Substitutions in a minibinder against a Brevundimonas SseB domain protein

The target is an SseB protein N-terminal domain-containing protein from Brevundimonas, or possibly one domain of it. Its binding site spans helices, strands and loops.

Target sequence: MQVPPPEETGAALEAAIIAAQNGGSLDDLASVFMGSHVVVMLAEDPGPAPEAISPLTVSTPEGYLALVVFTTAGKCSTWSRNAPQYPYARQVRADWVLNVVGDEYGVAVNPGEAVGFSMPPHGVARMKARVNN

Starting binder, 77 residues: MIAIAELINKDGELLEYILEGEDPSIPDEMKKKIEELEKEGYKLIYLVIEDPDGDVAEFKFPKGPKIKKKRRIHIVR

Predicted structure:
């Protein structure tokens, strides 16, 4: 069984971000995000099947910790000089990585890019709660 | 629901435009207002939308010129 490469979901997520920037539904953005694959930065090589990963989180000026994710490997590569202690990148399911970091974290998607967004922790919690599984 | 847009023009005037209320059309209304302001020479640098259900997204854009003056317009309905 063949599935498309996960980086192909990045365009749909970027389109949903642009739509939300232009008055589109936040509900639609959240649904697309939770169904997407995103790129995370890691301090250690995760190997073929790591049982746990610790993705990069940063303190935001708004006062919350945010998981840093990217829609594409290219955007991750551009930003990576800001976190040299996290030299590894892995594409992961967005829903999975948000569950790994727990309920107290926000998310920052494509920080530094126009096609990006962030959510404080209560927004992430709301997004996770609407997904029944 | 609340929508907050920050826009800056070439003269360094920052406008913070806030729409607050229960109407679900507020994000579309904010989009239309942003389009009007862009025709007047403003550039969007920050947008936050929070709906009553607790969904929230913050959008940050590359900044324009230095901020020299700030105005705020807040519409509650």
């Amino acid at each position: 069984m063949q599935v498309p490469p996960p980086e192909e979901t990045g365009a749909a997520l970027e389109a949903a971000i642009i739509a939300a920037q232009n008055g589109g539904s936040l509900d639609d953005l959240a649904s697309v995000f939770m169904g997407s694959h995103v790129v995370v930065m890691l301090a250690e090589d995760p190997g073929p099947a790591p049982e746990a990963i610790s993705p990069l989180t940063v303190s935001t000026p708004e006062g919350y910790l945010a998981l840093v994710v990217f829609t594409t490997a290219g955007k991750c590569s551009t930003w990576s000089r800001n976190a040299p202690q996290y030299p590894y990148a892995r594409q992961v399911r967005a829903d999975w990585v948000l569950n790994v970091v727990g309920d107290e974290y926000g998310v920052a998607v494509n920080p530094g890019e126009a096609v990006g967004f962030s959510m404080p922790p209560h927004g992430v919690a709301r997004m996770k709660a609407r997904v029944n599984n | 629901m609340i929508a907050i847009a920050e826009l800056i023009n070439k003269d360094g005037e920052l406008l913070e435009y806030i729409l607050e209320g229960e109407d679900p059309s507020i994000p579309d209304e904010m989009k239309k207002k942003i389009e009007e302001l862009e025709k007047e020479g403003y550039k969007l640098i920050y947008l936050v939308i929070e709906d009553p259900d607790g969904d929230v997204a913050e959008f940050k854009f590359p900044k324009g010129p230095k901020i020299k003056k700030k105005r705020r317009i807040h519409i509650v309905r």

The site includes target Gln21, Leu26, Glu62, Phe117 and Arg126. All structures and binding changes here come from computational prediction, with none measured. Each mutant alters the running best, initially the starting binder, and a substitution is kept only if predicted binding improves.

Problem. The backbone of binder loop residue Asp53 hydrogen-bonds to target Arg126. Characterise the predicted binding outcome of D53P.

Solution. Impaired binding is predicted, and the mutant cannot be placed reliably on the target. Proline may bend the loop away from the shape that supports this bond.

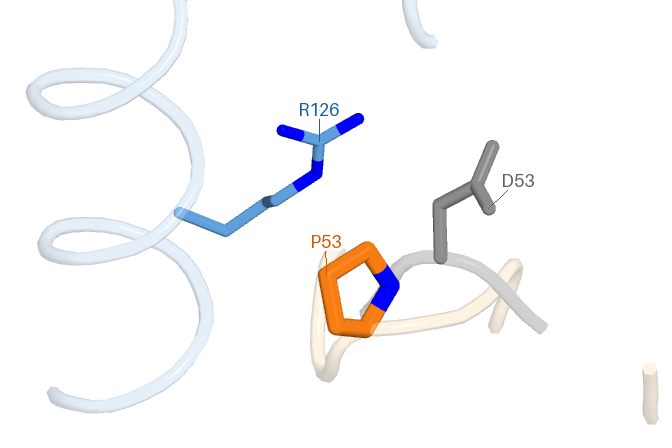
D53P beside target Arg126, with the old side chain gray, the new one orange and the target blue. Here and below, any dashes link polar atoms that lie close in one sampled model; only those that persist from model to model count as bonds in the text.

Problem. Binder Glu58, in strand 4, hydrogen-bonds to target Tyr64 and Ser118, pairs backbones with Ser118, and lies near the like-charged Glu62. Is modelled binding preserved, improved, or reduced following E58N?

Solution. Reduced, with no dependable bound structure. Asparagine removes the like charge but is probably too short to keep the side-chain hydrogen bonds.

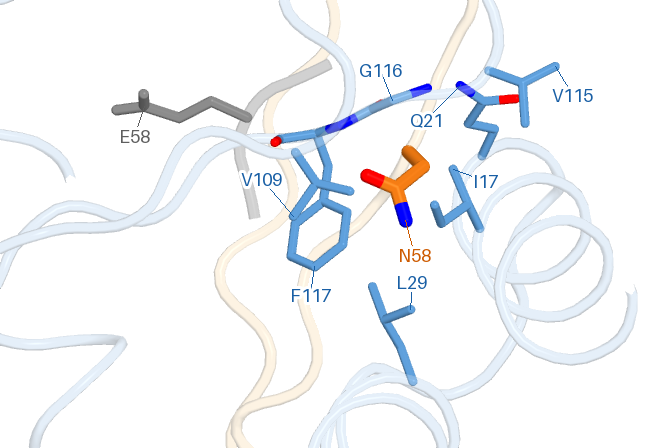
E58N, shown with target residues including Ile17, Gln21 and Phe117.

Problem. Binder Pro62 sits in a loop without consistent target contact. Is P62N expected to increase affinity?

Solution. No; a decrease is expected, and the binder's placement becomes uncertain. Contacts do not explain this, though proline may stiffen the loop after strand 4.

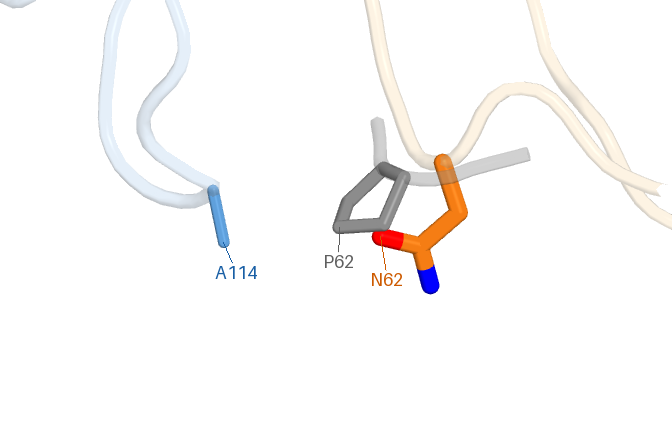
P62N, shown with target Ala114.

Problem. Binder Asp55, in strand 4, forms salt bridges with target Arg126 and Arg130 and rests against Leu26, near the negative Asp27. Characterise the predicted outcome of D55Q.

Solution. Predicted binding is impaired, and no clear arrangement emerges. Neutral glutamine cannot form salt bridges, a loss that likely outweighs any relief from repulsion.

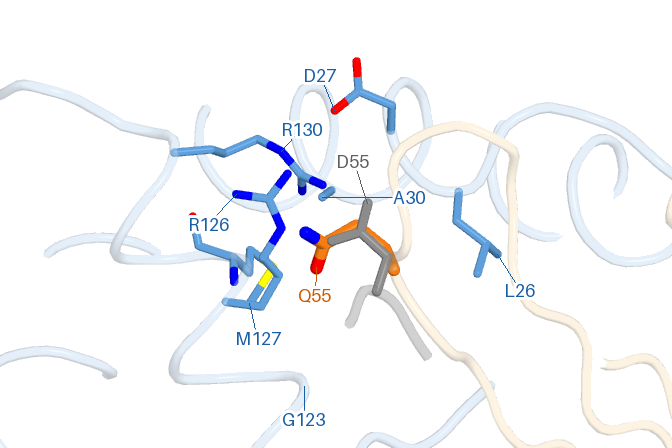
D55Q among target Leu26, Asp27, Arg126 and Arg130.

Problem. P62W puts a large aromatic group in place of binder Pro62, which has no regular partner on the target. Is modelled binding preserved, improved, or reduced?

Solution. Reduced, leaving the complex poorly defined. Since both asparagine and tryptophan fare worse, proline's backbone constraint may be what matters.

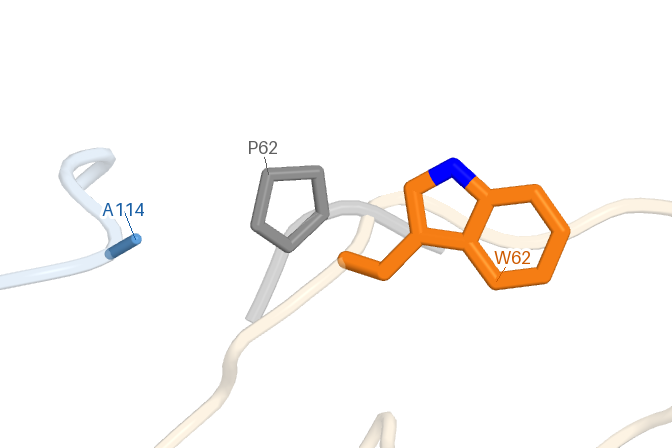
P62W, shown with target Ala114.

Problem. Binder Phe61, in strand 4, lies against target Gln21 and Ala114. Is F61L expected to increase affinity?

Solution. No; a decrease is expected. The new contacts cannot be read reliably, but leucine may cover this surface less well than a flat ring.

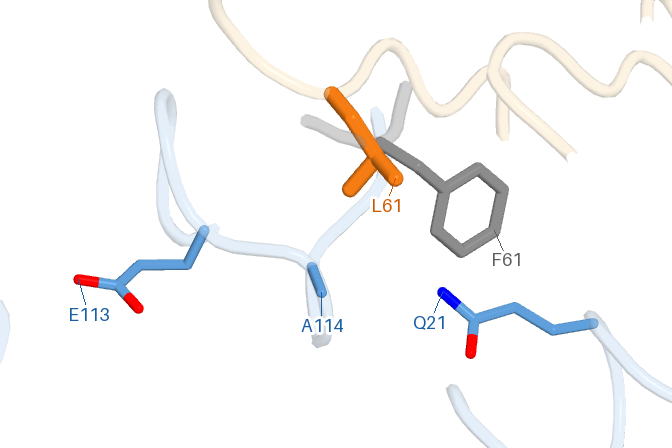
F61L with target Gln21, Glu113 and Ala114.

Problem. Binder Tyr46, in strand 3, makes no lasting contact with the target. Characterise the predicted binding outcome of Y46K.

Solution. Improved binding is predicted. Lys46 forms a salt bridge with target Glu62, and binder Phe59 gains contact with target Ile17. The long, positive side chain likely helps by pairing with the acidic loop residue. Y46K joins the running best.

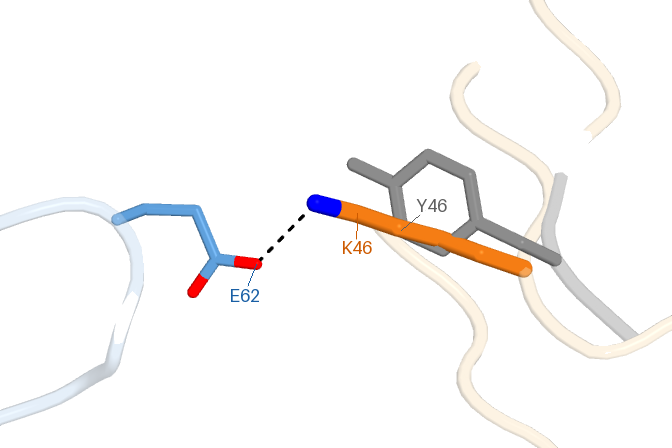
Y46K beside target Glu62.

Problem. D53W replaces binder Asp53, whose backbone bonds to target Arg126. Is modelled binding preserved, improved, or reduced?

Solution. Greatly reduced, with no trustworthy placement. Taken with the proline mutant, this suggests that a small, negative residue suits both the loop's shape and the nearby target arginines.

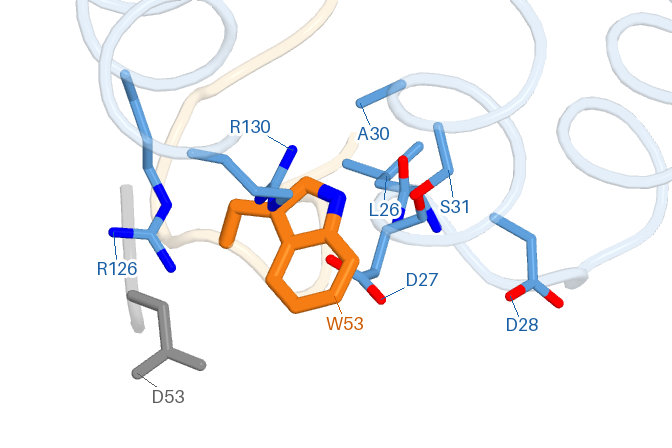
D53W with target residues including Leu26, Asp27, Arg126 and Arg130.

Problem. Binder Val56, in strand 4, nestles against target Pro120 and His122. Is V56A expected to increase affinity?

Solution. No; a large decrease is expected, and the bound geometry is uncertain. Alanine's methyl group probably cannot fill the space that valine occupies against these rings.

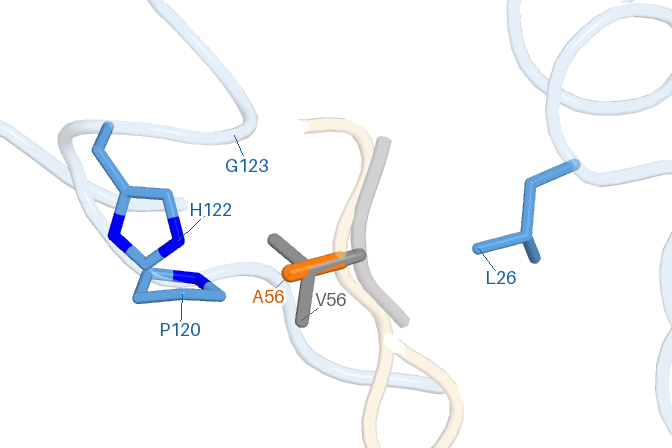
V56A with target Leu26, Pro120, His122 and Gly123.

Problem. D55E lengthens binder Asp55, the partner of target Arg126 and Arg130, while keeping its charge. Characterise the predicted outcome.

Solution. Predicted binding is severely impaired, without a well-defined complex. Charge alone is therefore not enough. Glutamate and glutamine are both longer than aspartate, so its short reach probably matters.

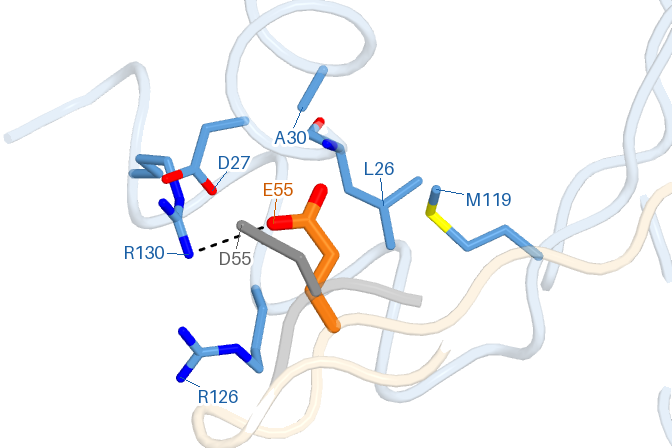
D55E among target Leu26, Asp27, Arg126 and Arg130.

Problem. Binder Phe59, in strand 4, contacts target Ile17, Ala20, Gln21 and Phe117. Is modelled binding preserved, improved, or reduced following F59V?

Solution. Sharply reduced, and the binder finds no reliable position. Valine is likely too small for this largely nonpolar patch.

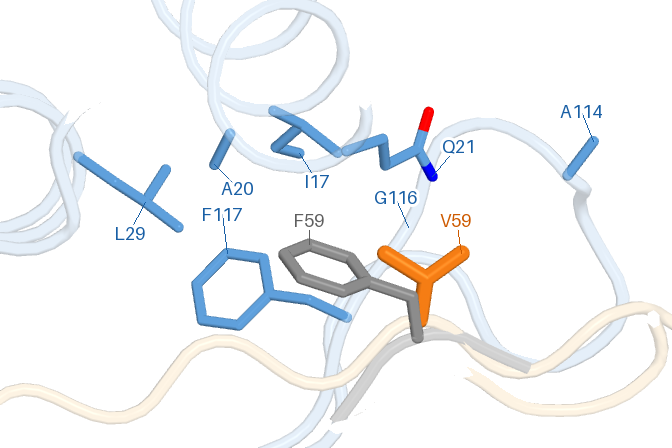
F59V with target residues including Ile17, Ala20, Gln21 and Phe117.

Problem. Binder Asp28, in helix 1, only grazes target Asn22 and Gly23. Is D28K expected to increase affinity?

Solution. Yes, a large increase is expected. Lys28 settles against target Gly23, binder Lys31 gains a hydrogen bond to target Asn22, and binder Lys46 adds packing against target Glu62. Lysine's reach may seat the helix better, and its charge may suit the backbone carbonyls where the target helix ends. The running best now carries Y46K+D28K.

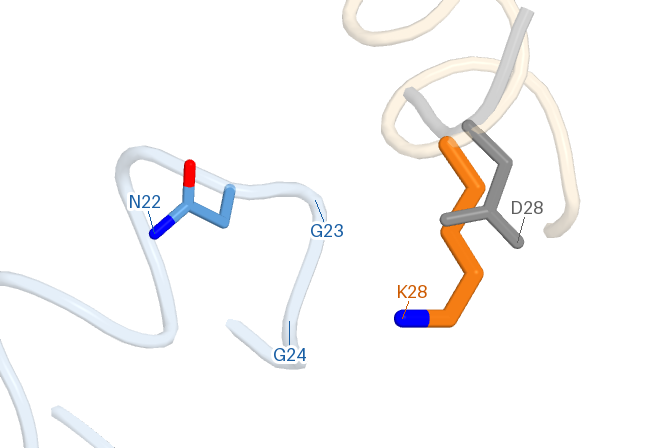
D28K beside target Asn22, Gly23 and Gly24.

Problem. Binder Pro27, in helix 1, rests against target Gly23. Characterise the predicted binding outcome of P27T.

Solution. Strongly impaired binding is predicted. Thr27 keeps the contact and even hydrogen-bonds to the Gly23 backbone, but binder Glu58 loses its packing against target Tyr64. Proline's rigid shape may position the binder in a way that an added bond cannot replace.

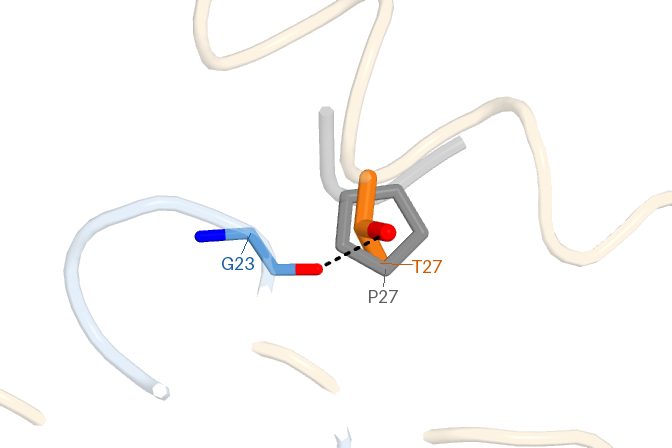
P27T beside target Gly23.

Problem. Binder Asp51, in strand 3, makes only glancing contact with target Leu26. Is modelled binding preserved, improved, or reduced following D51T?

Solution. Roughly preserved. Binder Thr51 and Ala57 both now lean on target Leu26, but this extra packing apparently adds little. The substitution is not kept.

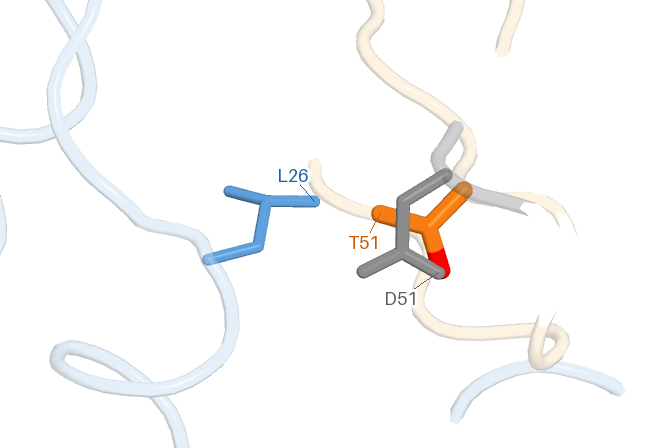
D51T beside target Leu26.

Problem. In the running best, binder Phe61 lies against target Gln21. Is F61L expected to increase affinity with Y46K+D28K present?

Solution. No; a large decrease is expected. Leu61 touches target Ala114 instead, while binder Lys46, Leu47 and Glu58 lose packing against target Glu62, Gln21 and Tyr64, respectively. Leucine fares worse in both backgrounds, suggesting that the ring helps seat the whole sheet.

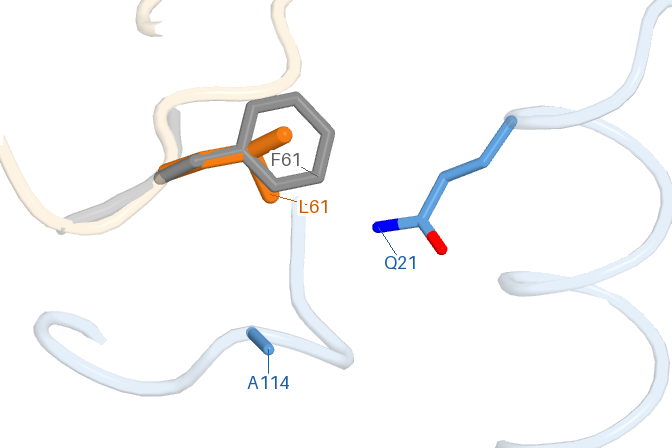
F61L with target Gln21 and Ala114.

Problem. F59M puts a flexible nonpolar chain where binder Phe59 meets target Ile17, Ala20, Gln21 and Phe117. Characterise the predicted outcome.

Solution. Predicted binding is greatly impaired. Met59 keeps these partners except Ile17. Binder Lys28 and Lys46 lose packing against target Gly23 and Glu62, and binder Lys31 loses its hydrogen bond to target Asn22. As with valine, being nonpolar seems insufficient without the ring's bulk and shape.

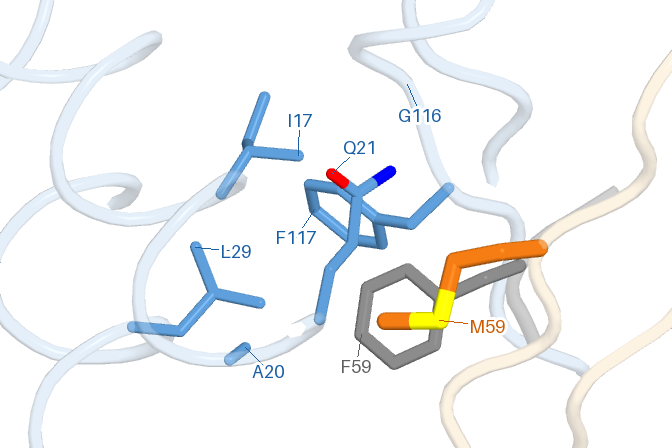
F59M with target residues including Ile17, Ala20, Gln21 and Phe117.

Problem. Binder Lys31, in helix 1, lies along target Asn22 and hydrogen-bonds to it. Is modelled binding preserved, improved, or reduced following K31Q?

Solution. Reduced. Gln31 still touches Asn22 but bonds to the backbone of target Gln21. Binder Leu47 and Phe59 lose contact with target Gln21 and Ile17, respectively, so the new bond may shift the binder at the expense of packing.

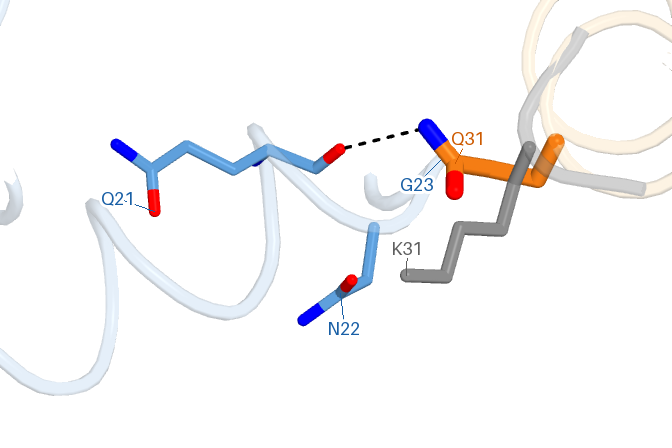
K31Q beside target Gln21, Asn22 and Gly23.

Problem. Binder Gly54, in strand 4, just brushes target His122, Gly123 and Arg126. Is G54D expected to increase affinity?

Solution. No; a large decrease is expected, with no convincing bound structure. Despite the nearby arginine, there may be no room for a side chain, or the backbone may need glycine's flexibility.

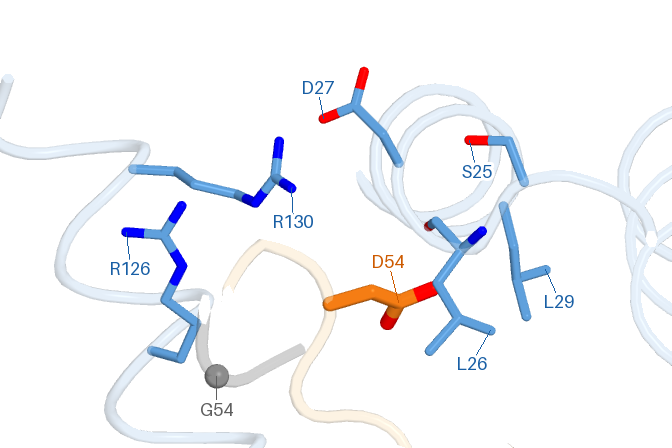
G54D with target residues including Leu26, Asp27, Arg126 and Arg130.

Problem. P27S puts a small polar residue where binder Pro27 meets target Gly23. Characterise the predicted binding outcome.

Solution. Impaired binding is predicted. Ser27 still meets Gly23, so contacts do not explain the loss. Together with the threonine mutant, it suggests a role for proline's rigidity.

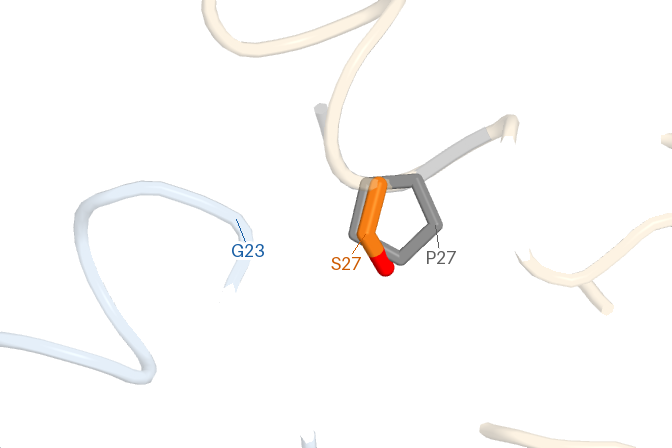
P27S beside target Gly23.

The best design overall carries Y46K+D28K. It is predicted to bind far better than the starting binder, and its interface is modelled with confidence.

Final sequence: MIAIAELINKDGELLEYILEGEDPSIPKEMKKKIEELEKEGYKLIKLVIEDPDGDVAEFKFPKGPKIKKKRRIHIVR

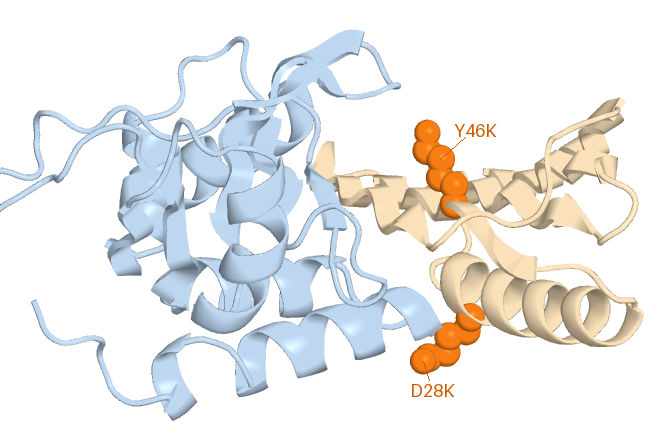
The final complex, with the target pale blue, the binder pale orange and the Y46K+D28K side chains as orange spheres.

The predictions favor an interface built on binder strand 4. They prefer phenylalanine at 59 for the patch around target Ile17 and Phe117, phenylalanine at 61 against target Gln21, and valine at 56 against target Pro120 and His122. Polar side chains appear to need a particular length: short, acidic Asp55 for target Arg126 and Arg130, and longer Glu58 for target Tyr64 and Ser118. Around this strand, they favor binder lysines at 46, facing target Glu62, and at 28 and 31, facing target Gly23 and Asn22.

The predictions argue against shrinking the binder's nonpolar contacts at 56, 59 and 61, lengthening Asp55, or replacing Pro27, Asp53, Gly54 and Pro62, which probably shape its backbone. An added contact does not by itself improve predicted binding, especially when packing is lost elsewhere.